# A nanobody against a PadR family regulator

The surface this nanobody covers runs across the helices of its target, a PadR family transcriptional regulator from Bacillota, and onto a neighbouring pair of strands and the loop between them. It mixes exposed aromatic rings with both acidic and basic side chains.

Target sequence: MNSKYERQLKKGVLEILVLKLLDQQTMYGYQIIQTLKDYSNSMFLLKEGTLYPILYRLEDEGCLTSFWNHSDSKDVPKKFYKITEKGKQTLKELIDLWTVFSLEVSKILEDSKDE

Starting nanobody: DVQLVESGGGLVQAGGSLRLSCAASGFAFSLVDMYWGRQAPGKGREWVSGIDPRTLSTAYASSVKGRFTISRDNAKNTLYLQMNNLKPEDTALYYCVKELDIDEDGSDNYDDGFYWGQGTQVTVSS

Co-folded model of the target and the binder:
């Protein structure tokens, strides 16, 4: 698969997927990366150069908050991201939009004109 | 390639000060949290401090809070640790640390999602 086309297709959905993961569980950055890789059978390999701009935009929009986990002095501290109530509402809207969008795209891609 | 190169360690008397530096390359330093960790002789690795790239908010282990100050210069891709009022128990190999990216590198990824640099030795004599 050409990486240019794959990247273009993924661009519109990554924000929705990050929000969805955080709706299921509060996570730190590496955990988000690994969880998305595992859930998608490596279809979505989210690099930090892509992940963190998404997280920061979502935080600036009020969809996420972040905090340091200070639970144990032996482990490296982790900065966790948590979805807000606004984030949950935004996620619902994005899922609804994606559902309609993907259906309409599929209708156009269907080869019904060859009739 | 990710590279984290620490410097500024040395021998210092108790009560003294040192400033550590970490030159970072191979990743988007200004987008990610950065950390200092350490490993005392015969002990496991432990965290020391962390710092956010945007807000510059910080976290410290209780054993160093009030004595150590983490800072960063995003324009120079450099992380710093100012260590004051050093104690013999601060003797350790000090590491610059970052969360792993999903990169395909063959480098060793030892500590549950973190990359630890080369280390710089700090020795505090009584």
């Amino acid at each position: 698969m050409n990486s240019k086309y794959e990247r273009q297709l993924k661009k519109g959905v990554l924000e929705i997927l990050v929000l969805k993961l955080l709706d299921q569980q509060t996570m730190y950055g590496y955990q988000i990366i690994q969880t998305l890789k595992d859930y998608s059978n490596s279809m979505f390999l989210l690099k930090e150069g892509t992940l963190y701009p998404i997280l920061y935009r979502l935080e600036d929009e009020g969809c996420l908050t972040s905090f340091w986990n200070h639970s144990d002095s032996k482990d490296v501290p982790k900065k966790f991201y948590k979805i807000t109530e606004k984030g949950k509402q935004t996620l619902k809207e994005l899922i609804d939009l994606w559902t309609v969008f993907s259906l309409e795209v599929s209708k156009i891609l269907e080869d019904s004109k060859d009739e | 390639d990710v590279q984290l190169v620490e410097s500024g360690g040395g021998l210092v008397q108790a009560g003294g000060s040192l400033r550590l530096s970490c030159a970072a390359s191979g990743f988007a330093f200004s987008l990610v949290d950065m950390y200092w960790g350490r490993q005392a002789p015969g002990k496991g690795r432990e965290w020391v401090s962390g710092i956010d790239p945007r807000t510059l908010s910080t976290a410290y282990a209780s054993s160093v809070k009030g004595r150590f100050t983490i800072s960063r210069d995003n324009a120079k891709n450099t992380l710093y640790l100012q260590m004051n009022n050093l104690k013999p128990e601060d003797t350790a190999l000090y590491y610059c640390v970052k969360e792993l990216d999903i990169d395909e590198d063959g480098s060793d990824n030892y500590d549950d999602g973190f990359y630890w640099g080369q280390g710089t030795q700090v020795t505090v004599s009584s």

Numbering is sequential along each chain and follows no antibody scheme. Every structure here is predicted, and every statement about binding is drawn from those predictions rather than from measurement.

At the start, the binder's CDR1 lies against target Glu48, Tyr52 and Pro53, CDR2 reaches Tyr56 and Trp68, and CDR3 extends toward Tyr30 and Ile33. Framework Trp47 meets the target loop around Val76. A script chooses the replacements, and each variant is built on and compared with the best design so far, the template.

## 1. Ile102Asp

Ile102Asp, in CDR3, makes the nanobody much less likely to bind, by the model. The isoleucine rests against target Ile33, Lys37, Leu45 and Lys47, whereas the aspartate variant cannot be placed reliably. The lysines might seem to invite an acid, but their stems and the aliphatic residues probably form a greasy patch where a short carboxylate is costly to bury.

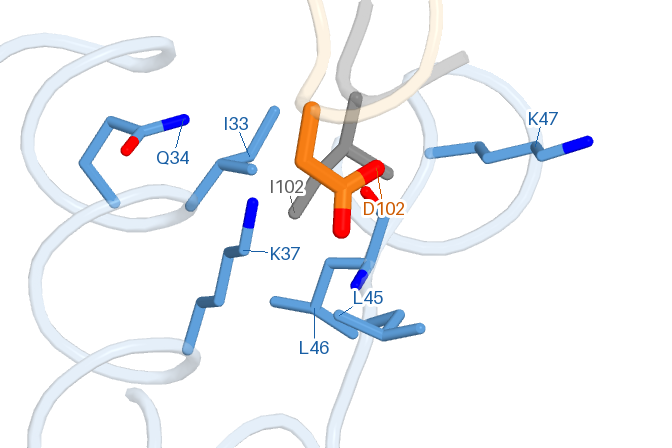
Ile102Asp near target Ile33, Lys37, Leu45 and Lys47, with the old side chain gray, the new one orange and target residues blue. The close-ups each come from a single predicted structure, whose polar contacts are dashed; the text counts only contacts that most of the models share.

## 2. Ala28Pro/Asp105Glu

With Ala28Pro/Asp105Glu, the model finds binding more likely, and this variant becomes the template. In CDR1, Pro28 sits against target Glu48, which the alanine only grazes. In CDR3, Asp105 has no lasting partner, but the longer Glu105 lies along target Tyr30 and hydrogen-bonds to it and to Gln34. Binder Asp33 also settles against target Lys79. Either replacement could account for the gain.

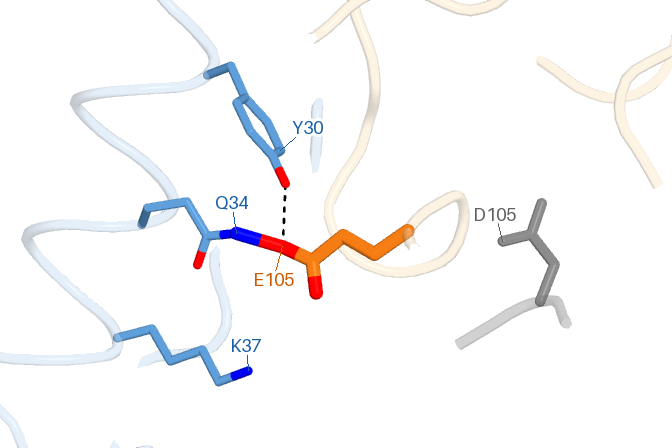
Asp105Glu with target Tyr30, Gln34 and Lys37, the old binder superposed on the new pose.

## 3. Arg54Glu/Phe114Tyr

Arg54Glu/Phe114Tyr is much less likely to bind in the model, which settles on no clear complex. In the template, CDR2's Arg54 lies on target Tyr56 and forms salt bridges with Glu59 and Asp60, while CDR3's Phe114 touches target Val76 and Lys78. Putting an acid opposite acids is the obvious suspect, though the tyrosine's new hydroxyl cannot be cleared.

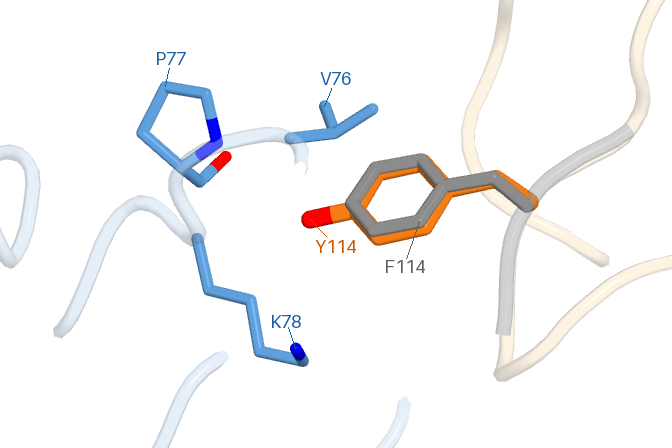
Phe114Tyr near target Val76, Pro77 and Lys78, the variant overlaid on the earlier design's pose.

## 4. Ser57Phe/Lys98His

Predicted binding becomes far less likely with Ser57Phe/Lys98His, and no dependable pose emerges. The template's Ser57, in CDR2, only brushes target Trp68, while Lys98, at the base of CDR3, pairs with target Glu48. Histidine is shorter and mostly uncharged, so it would struggle to keep that salt bridge, and phenylalanine may crowd the tryptophan. The effects cannot be separated.

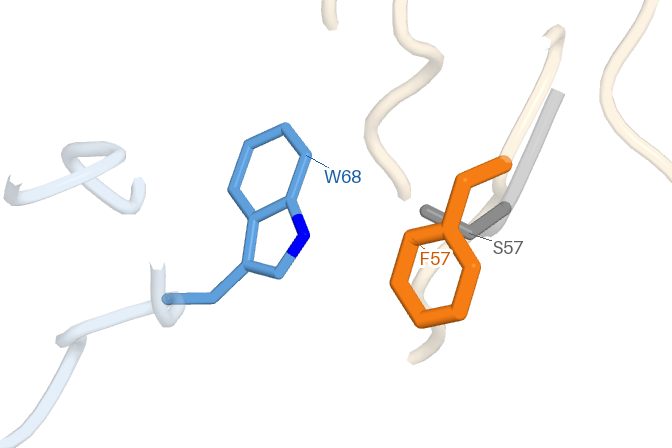
Ser57Phe beside target Trp68.

## 5. Ser57Pro

Ser57Pro alone leaves the design much less likely to bind, by the model. The serine's slight contact with target Trp68 seems too little to explain why the whole pose becomes uncertain. Proline removes a backbone NH and restricts the chain, so the cause may lie in the shape of CDR2.

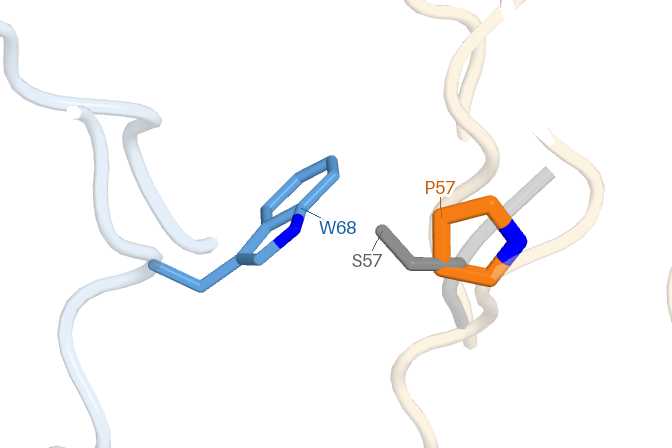
Ser57Pro next to target Trp68.

## 6. Phe27Asn/Ser57Leu

The model rates Phe27Asn/Ser57Leu far less likely to bind and gives it no trustworthy position on the target. In the template, Phe27 only skims target Glu48, as Ser57 does Trp68. An aromatic at position 27 often supports CDR1 from within, so asparagine may loosen that loop. Phenylalanine, proline and leucine at 57 all accompany large losses, suggesting a preference for something small and polar, though only proline is tested alone.

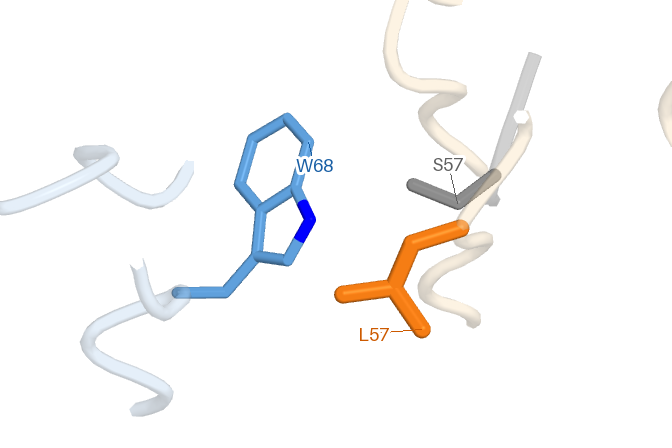
Ser57Leu alongside target Trp68.

## 7. Phe27Asn/Asp101Tyr

Phe27Asn/Asp101Tyr is also much less likely to bind, by the model, and its placement is unresolved. CDR3's Asp101 lies against target Lys47 and Glu48 and hydrogen-bonds to the Glu48 backbone, despite the like charge nearby. Tyrosine would remove that repulsion, but probably the hydrogen bond too. Because Phe27Asn is again present, neither replacement can be singled out.

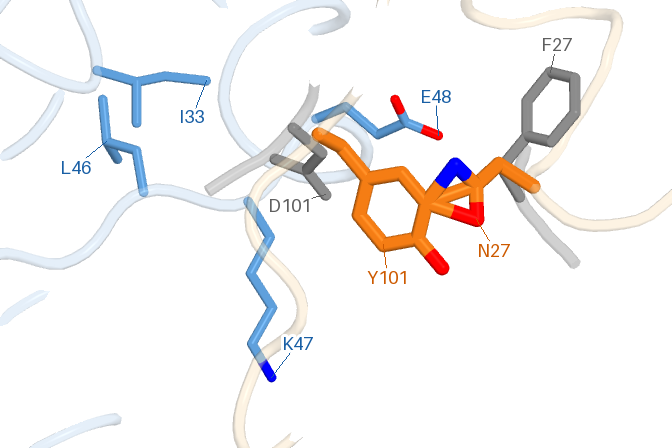
Asp101Tyr and Phe27Asn, with target Ile33, Leu46, Lys47 and Glu48.

## 8. Phe114Leu

Phe114Leu is about as likely to bind as the template, by the model, and is not carried forward. The phenylalanine touches both Val76 and Lys78 in the target's loop, while leucine keeps only Val76. A hydrophobic contact with the valine appears sufficient, without any need for a ring.

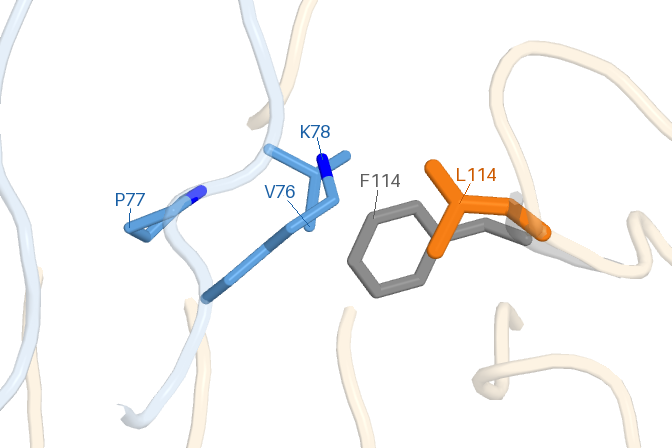
Phe114Leu by target Val76, Pro77 and Lys78.

## 9. Ile51Trp

Ile51Trp, in CDR2, sharply lowers the modelled likelihood of binding. Old and new side chains alike have only marginal contact with target Trp68, and the differences appear elsewhere. Binder Asp33 loses its salt bridge and close contact with target Lys79, and Glu99 leaves target Tyr28, while Glu105 gains a salt bridge to target Lys37. Position 51 usually faces into the nanobody, so a large ring may displace neighbouring loops.

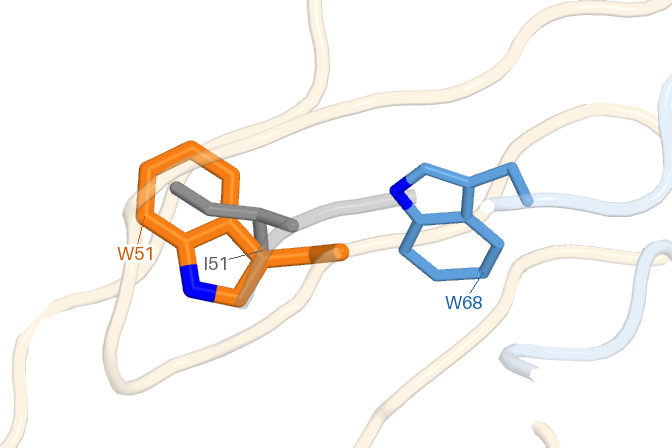
Ile51Trp and target Trp68.

## 10. Leu56Phe/Asp111Tyr

By the model, Leu56Phe/Asp111Tyr is more likely to bind, and it takes over as the template. Neither position 56 in CDR2 nor 111 in CDR3 has a persistent target contact before or after, so the contacts do not explain the gain. A change in loop conformation or the loss of a negative charge might contribute.

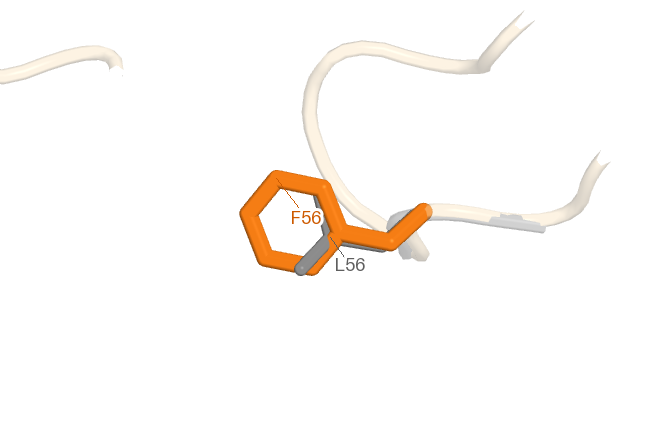
Leu56Phe, with no target residue close enough to be drawn.

## 11. Leu31Tyr/Asp33Tyr

The CDR1 pair Leu31Tyr/Asp33Tyr is much less likely to bind, according to the model, and yields no convincing complex. The template's Leu31 rests on target Pro53, with its backbone hydrogen-bonded to Tyr56. Asp33 sits against target Trp68 and forms a salt bridge with Lys79. Tyrosine cannot supply that charge, and the added rings may overfill the space, though their separate effects are unknown.

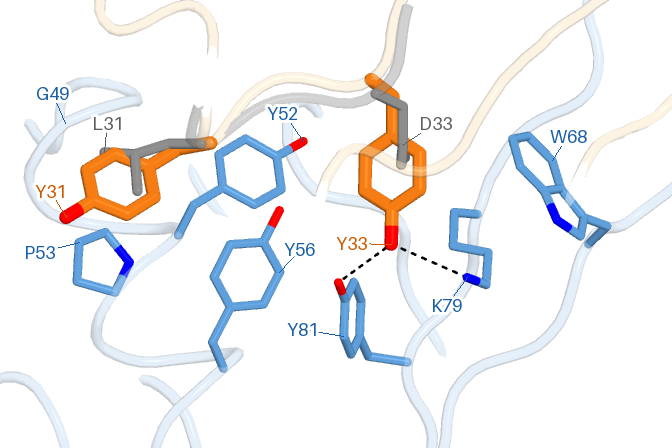
Asp33Tyr and Leu31Tyr among target Tyr52, Pro53, Tyr56, Trp68 and Lys79.

## 12. Arg54Lys

Arg54Lys makes binding less likely in the model. Lysine keeps the contact with target Tyr56 and the salt bridge to Asp60, but loses the one to Glu59. Arginine's broad guanidinium group can apparently span both acids where lysine's amine cannot. Together with the glutamate variant, this suggests that both charge and shape matter here.

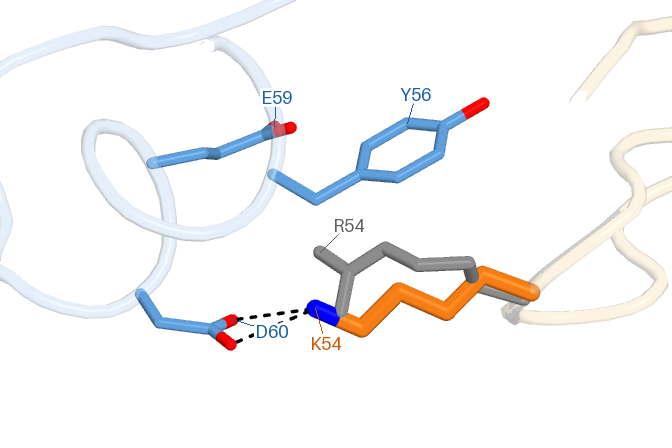
Arg54Lys facing target Tyr56, Glu59 and Asp60.

## 13. Leu31Ile/Ile102Pro

For Leu31Ile/Ile102Pro, the model makes binding far less likely. Ile31 preserves the leucine's contacts with target Pro53 and Tyr56 and adds Gly49, and binder Glu99 gains a hydrogen bond to target Tyr52. Pro102, however, retains target Ile33 while losing Lys37 and Leu45. Proline is the likelier cause, though not isolated: like aspartate, it probably fails to cover this greasy patch.

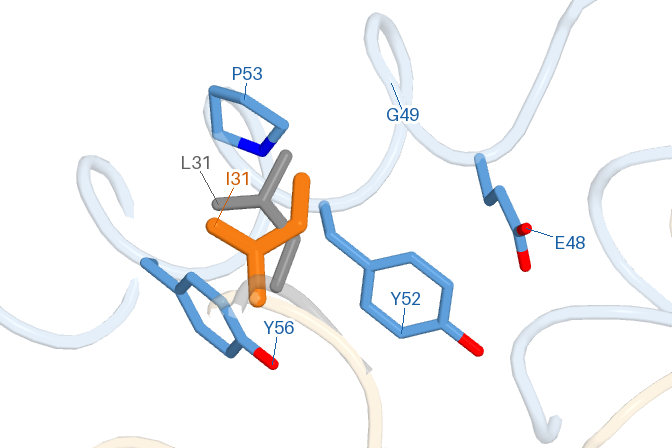
Leu31Ile near target Gly49, Pro53 and Tyr56.

## 14. Ile51Phe

Ile51Phe gives a design the model considers much less likely to bind. The isoleucine hardly reaches target Trp68, yet with phenylalanine no pose is credible. Both aromatic replacements at 51 bring large losses on their own, which points to limited room within the binder.

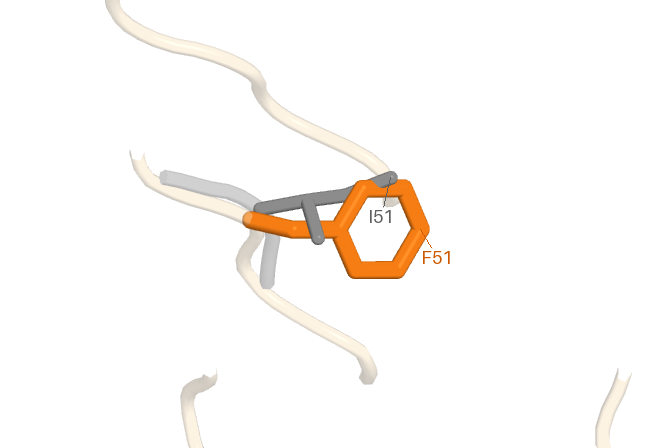
Ile51Phe, with no target residue near enough to appear.

## 15. Leu100Trp

With Leu100Trp in CDR3, the predicted likelihood of binding falls steeply. Tryptophan lies against target Tyr30 just as leucine does, but binder Pro28 loses its contact with target Glu48, and Asp101 its hydrogen bond to that residue's backbone. New hydrogen bonds, from binder Trp47 to the target Asp75 backbone and from Glu99 to target Tyr52, do not compensate. The larger ring seems to shift the binder away from Glu48.

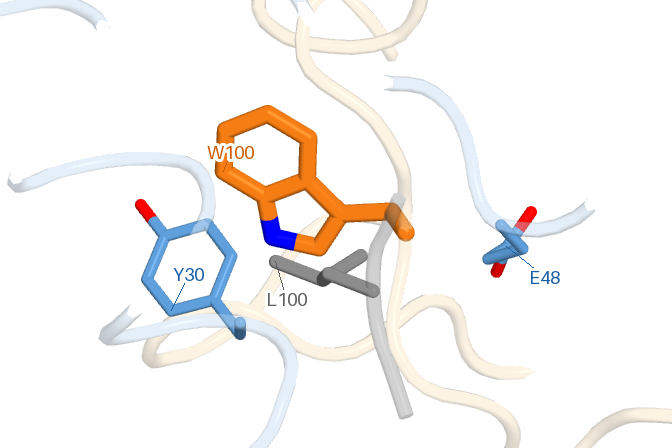
Leu100Trp with target Tyr30 and Glu48.

## 16. Leu100Asn/Asp103Asn

Leu100Asn/Asp103Asn is much less likely to bind, by the model. Asn100 keeps only a glancing contact with target Tyr30, and neutral Asn103 loses the aspartate's salt bridge to target Lys47. Binder Ile102 leaves target Leu45, and Asp101 again loses its hydrogen bond to the Glu48 backbone, although Glu99 gains one to Tyr52. Either replacement may be responsible, but both variants at 100 fit the idea that leucine holds this stretch of CDR3 in place.

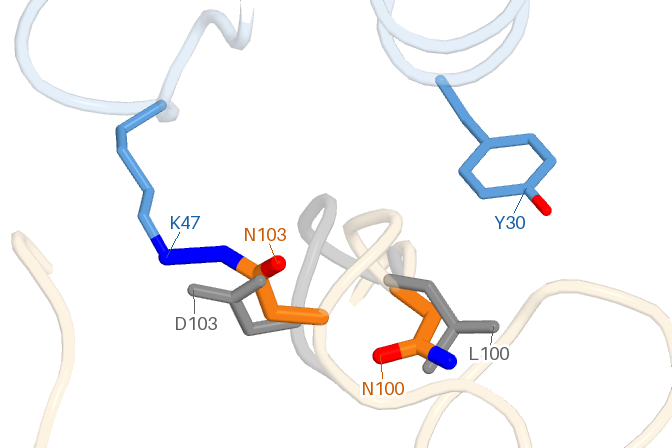
Asp103Asn and Leu100Asn near target Lys47 and Tyr30.

## 17. Ala59Ile

Ala59Ile, in CDR2, makes the nanobody more likely to bind, by the model, and is kept. The template's alanine just grazes target His70, whereas isoleucine nestles against Trp68 and Pro77. Binder Tyr35 gives up its side-chain packing against Pro77, and Ile102 regains target Lys47. The branched side chain appears to fill spare hydrophobic space between the tryptophan and the proline.

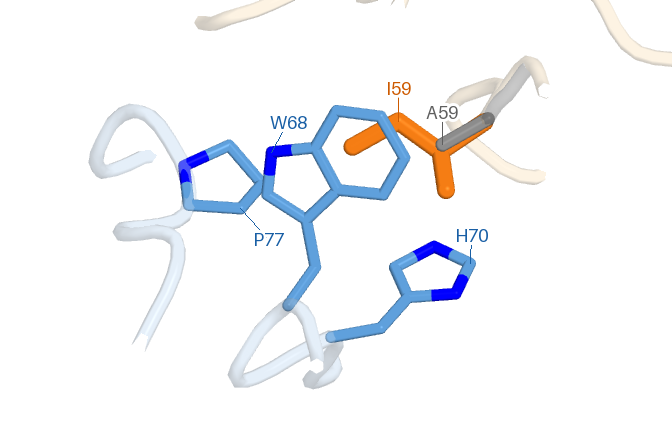
Ala59Ile with target Trp68, His70 and Pro77.

## The resulting design

The best design overall carries Ala28Pro/Leu56Phe/Ala59Ile/Asp105Glu/Asp111Tyr. By the model, it is much more likely to bind than the starting nanobody, and its interface is predicted with confidence. Only Ala59Ile is shown to help on its own, and Glu105's earlier contacts do not appear in the final interface.

Final sequence: DVQLVESGGGLVQAGGSLRLSCAASGFPFSLVDMYWGRQAPGKGREWVSGIDPRTFSTIYASSVKGRFTISRDNAKNTLYLQMNNLKPEDTALYYCVKELDIDEEGSDNYYDGFYWGQGTQVTVSS

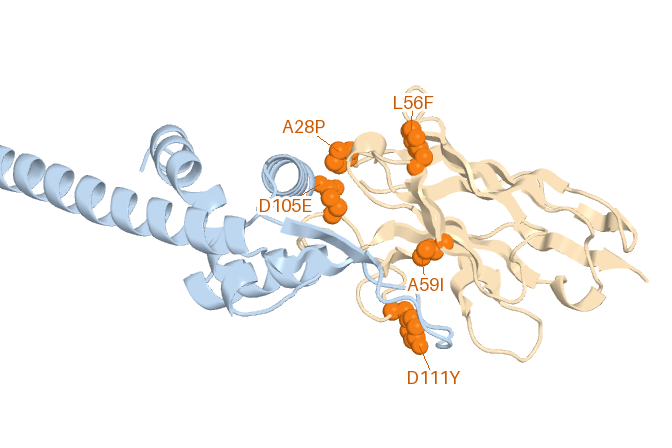
The whole final complex, with the target pale blue, the binder pale orange and side chains that differ from the start as orange spheres.

## What this target wants from a binder

On the target's helices, the predictions favor moderately sized aliphatic side chains: binder Leu100 against Tyr30, and Ile102 over Ile33, Leu45 and the neighbouring lysines. On the strand and loop side, they favor isoleucine at 59 against Trp68 and Pro77, and either phenylalanine or leucine at 114 against Val76. Framework Trp47 also lies along that loop, but is never varied.

Among the charges, the clearest predicted preference is for arginine at 54, spanning target Glu59 and Asp60. The best design also pairs binder Asp33 with Lys79, Lys98 with Glu48 and Asp103 with a nearby lysine, while Asp101 bonds to the Glu48 backbone and Leu31 rests on Pro53. These look worth keeping, though each is changed only alongside another replacement.

The predictions disfavor an acid at 102, tryptophan at 100, aromatics at 51 and proline at 57. Positions 51 and 57 scarcely touch the target, which suggests that preserving the shape of the binder's loops matters alongside the contacts themselves.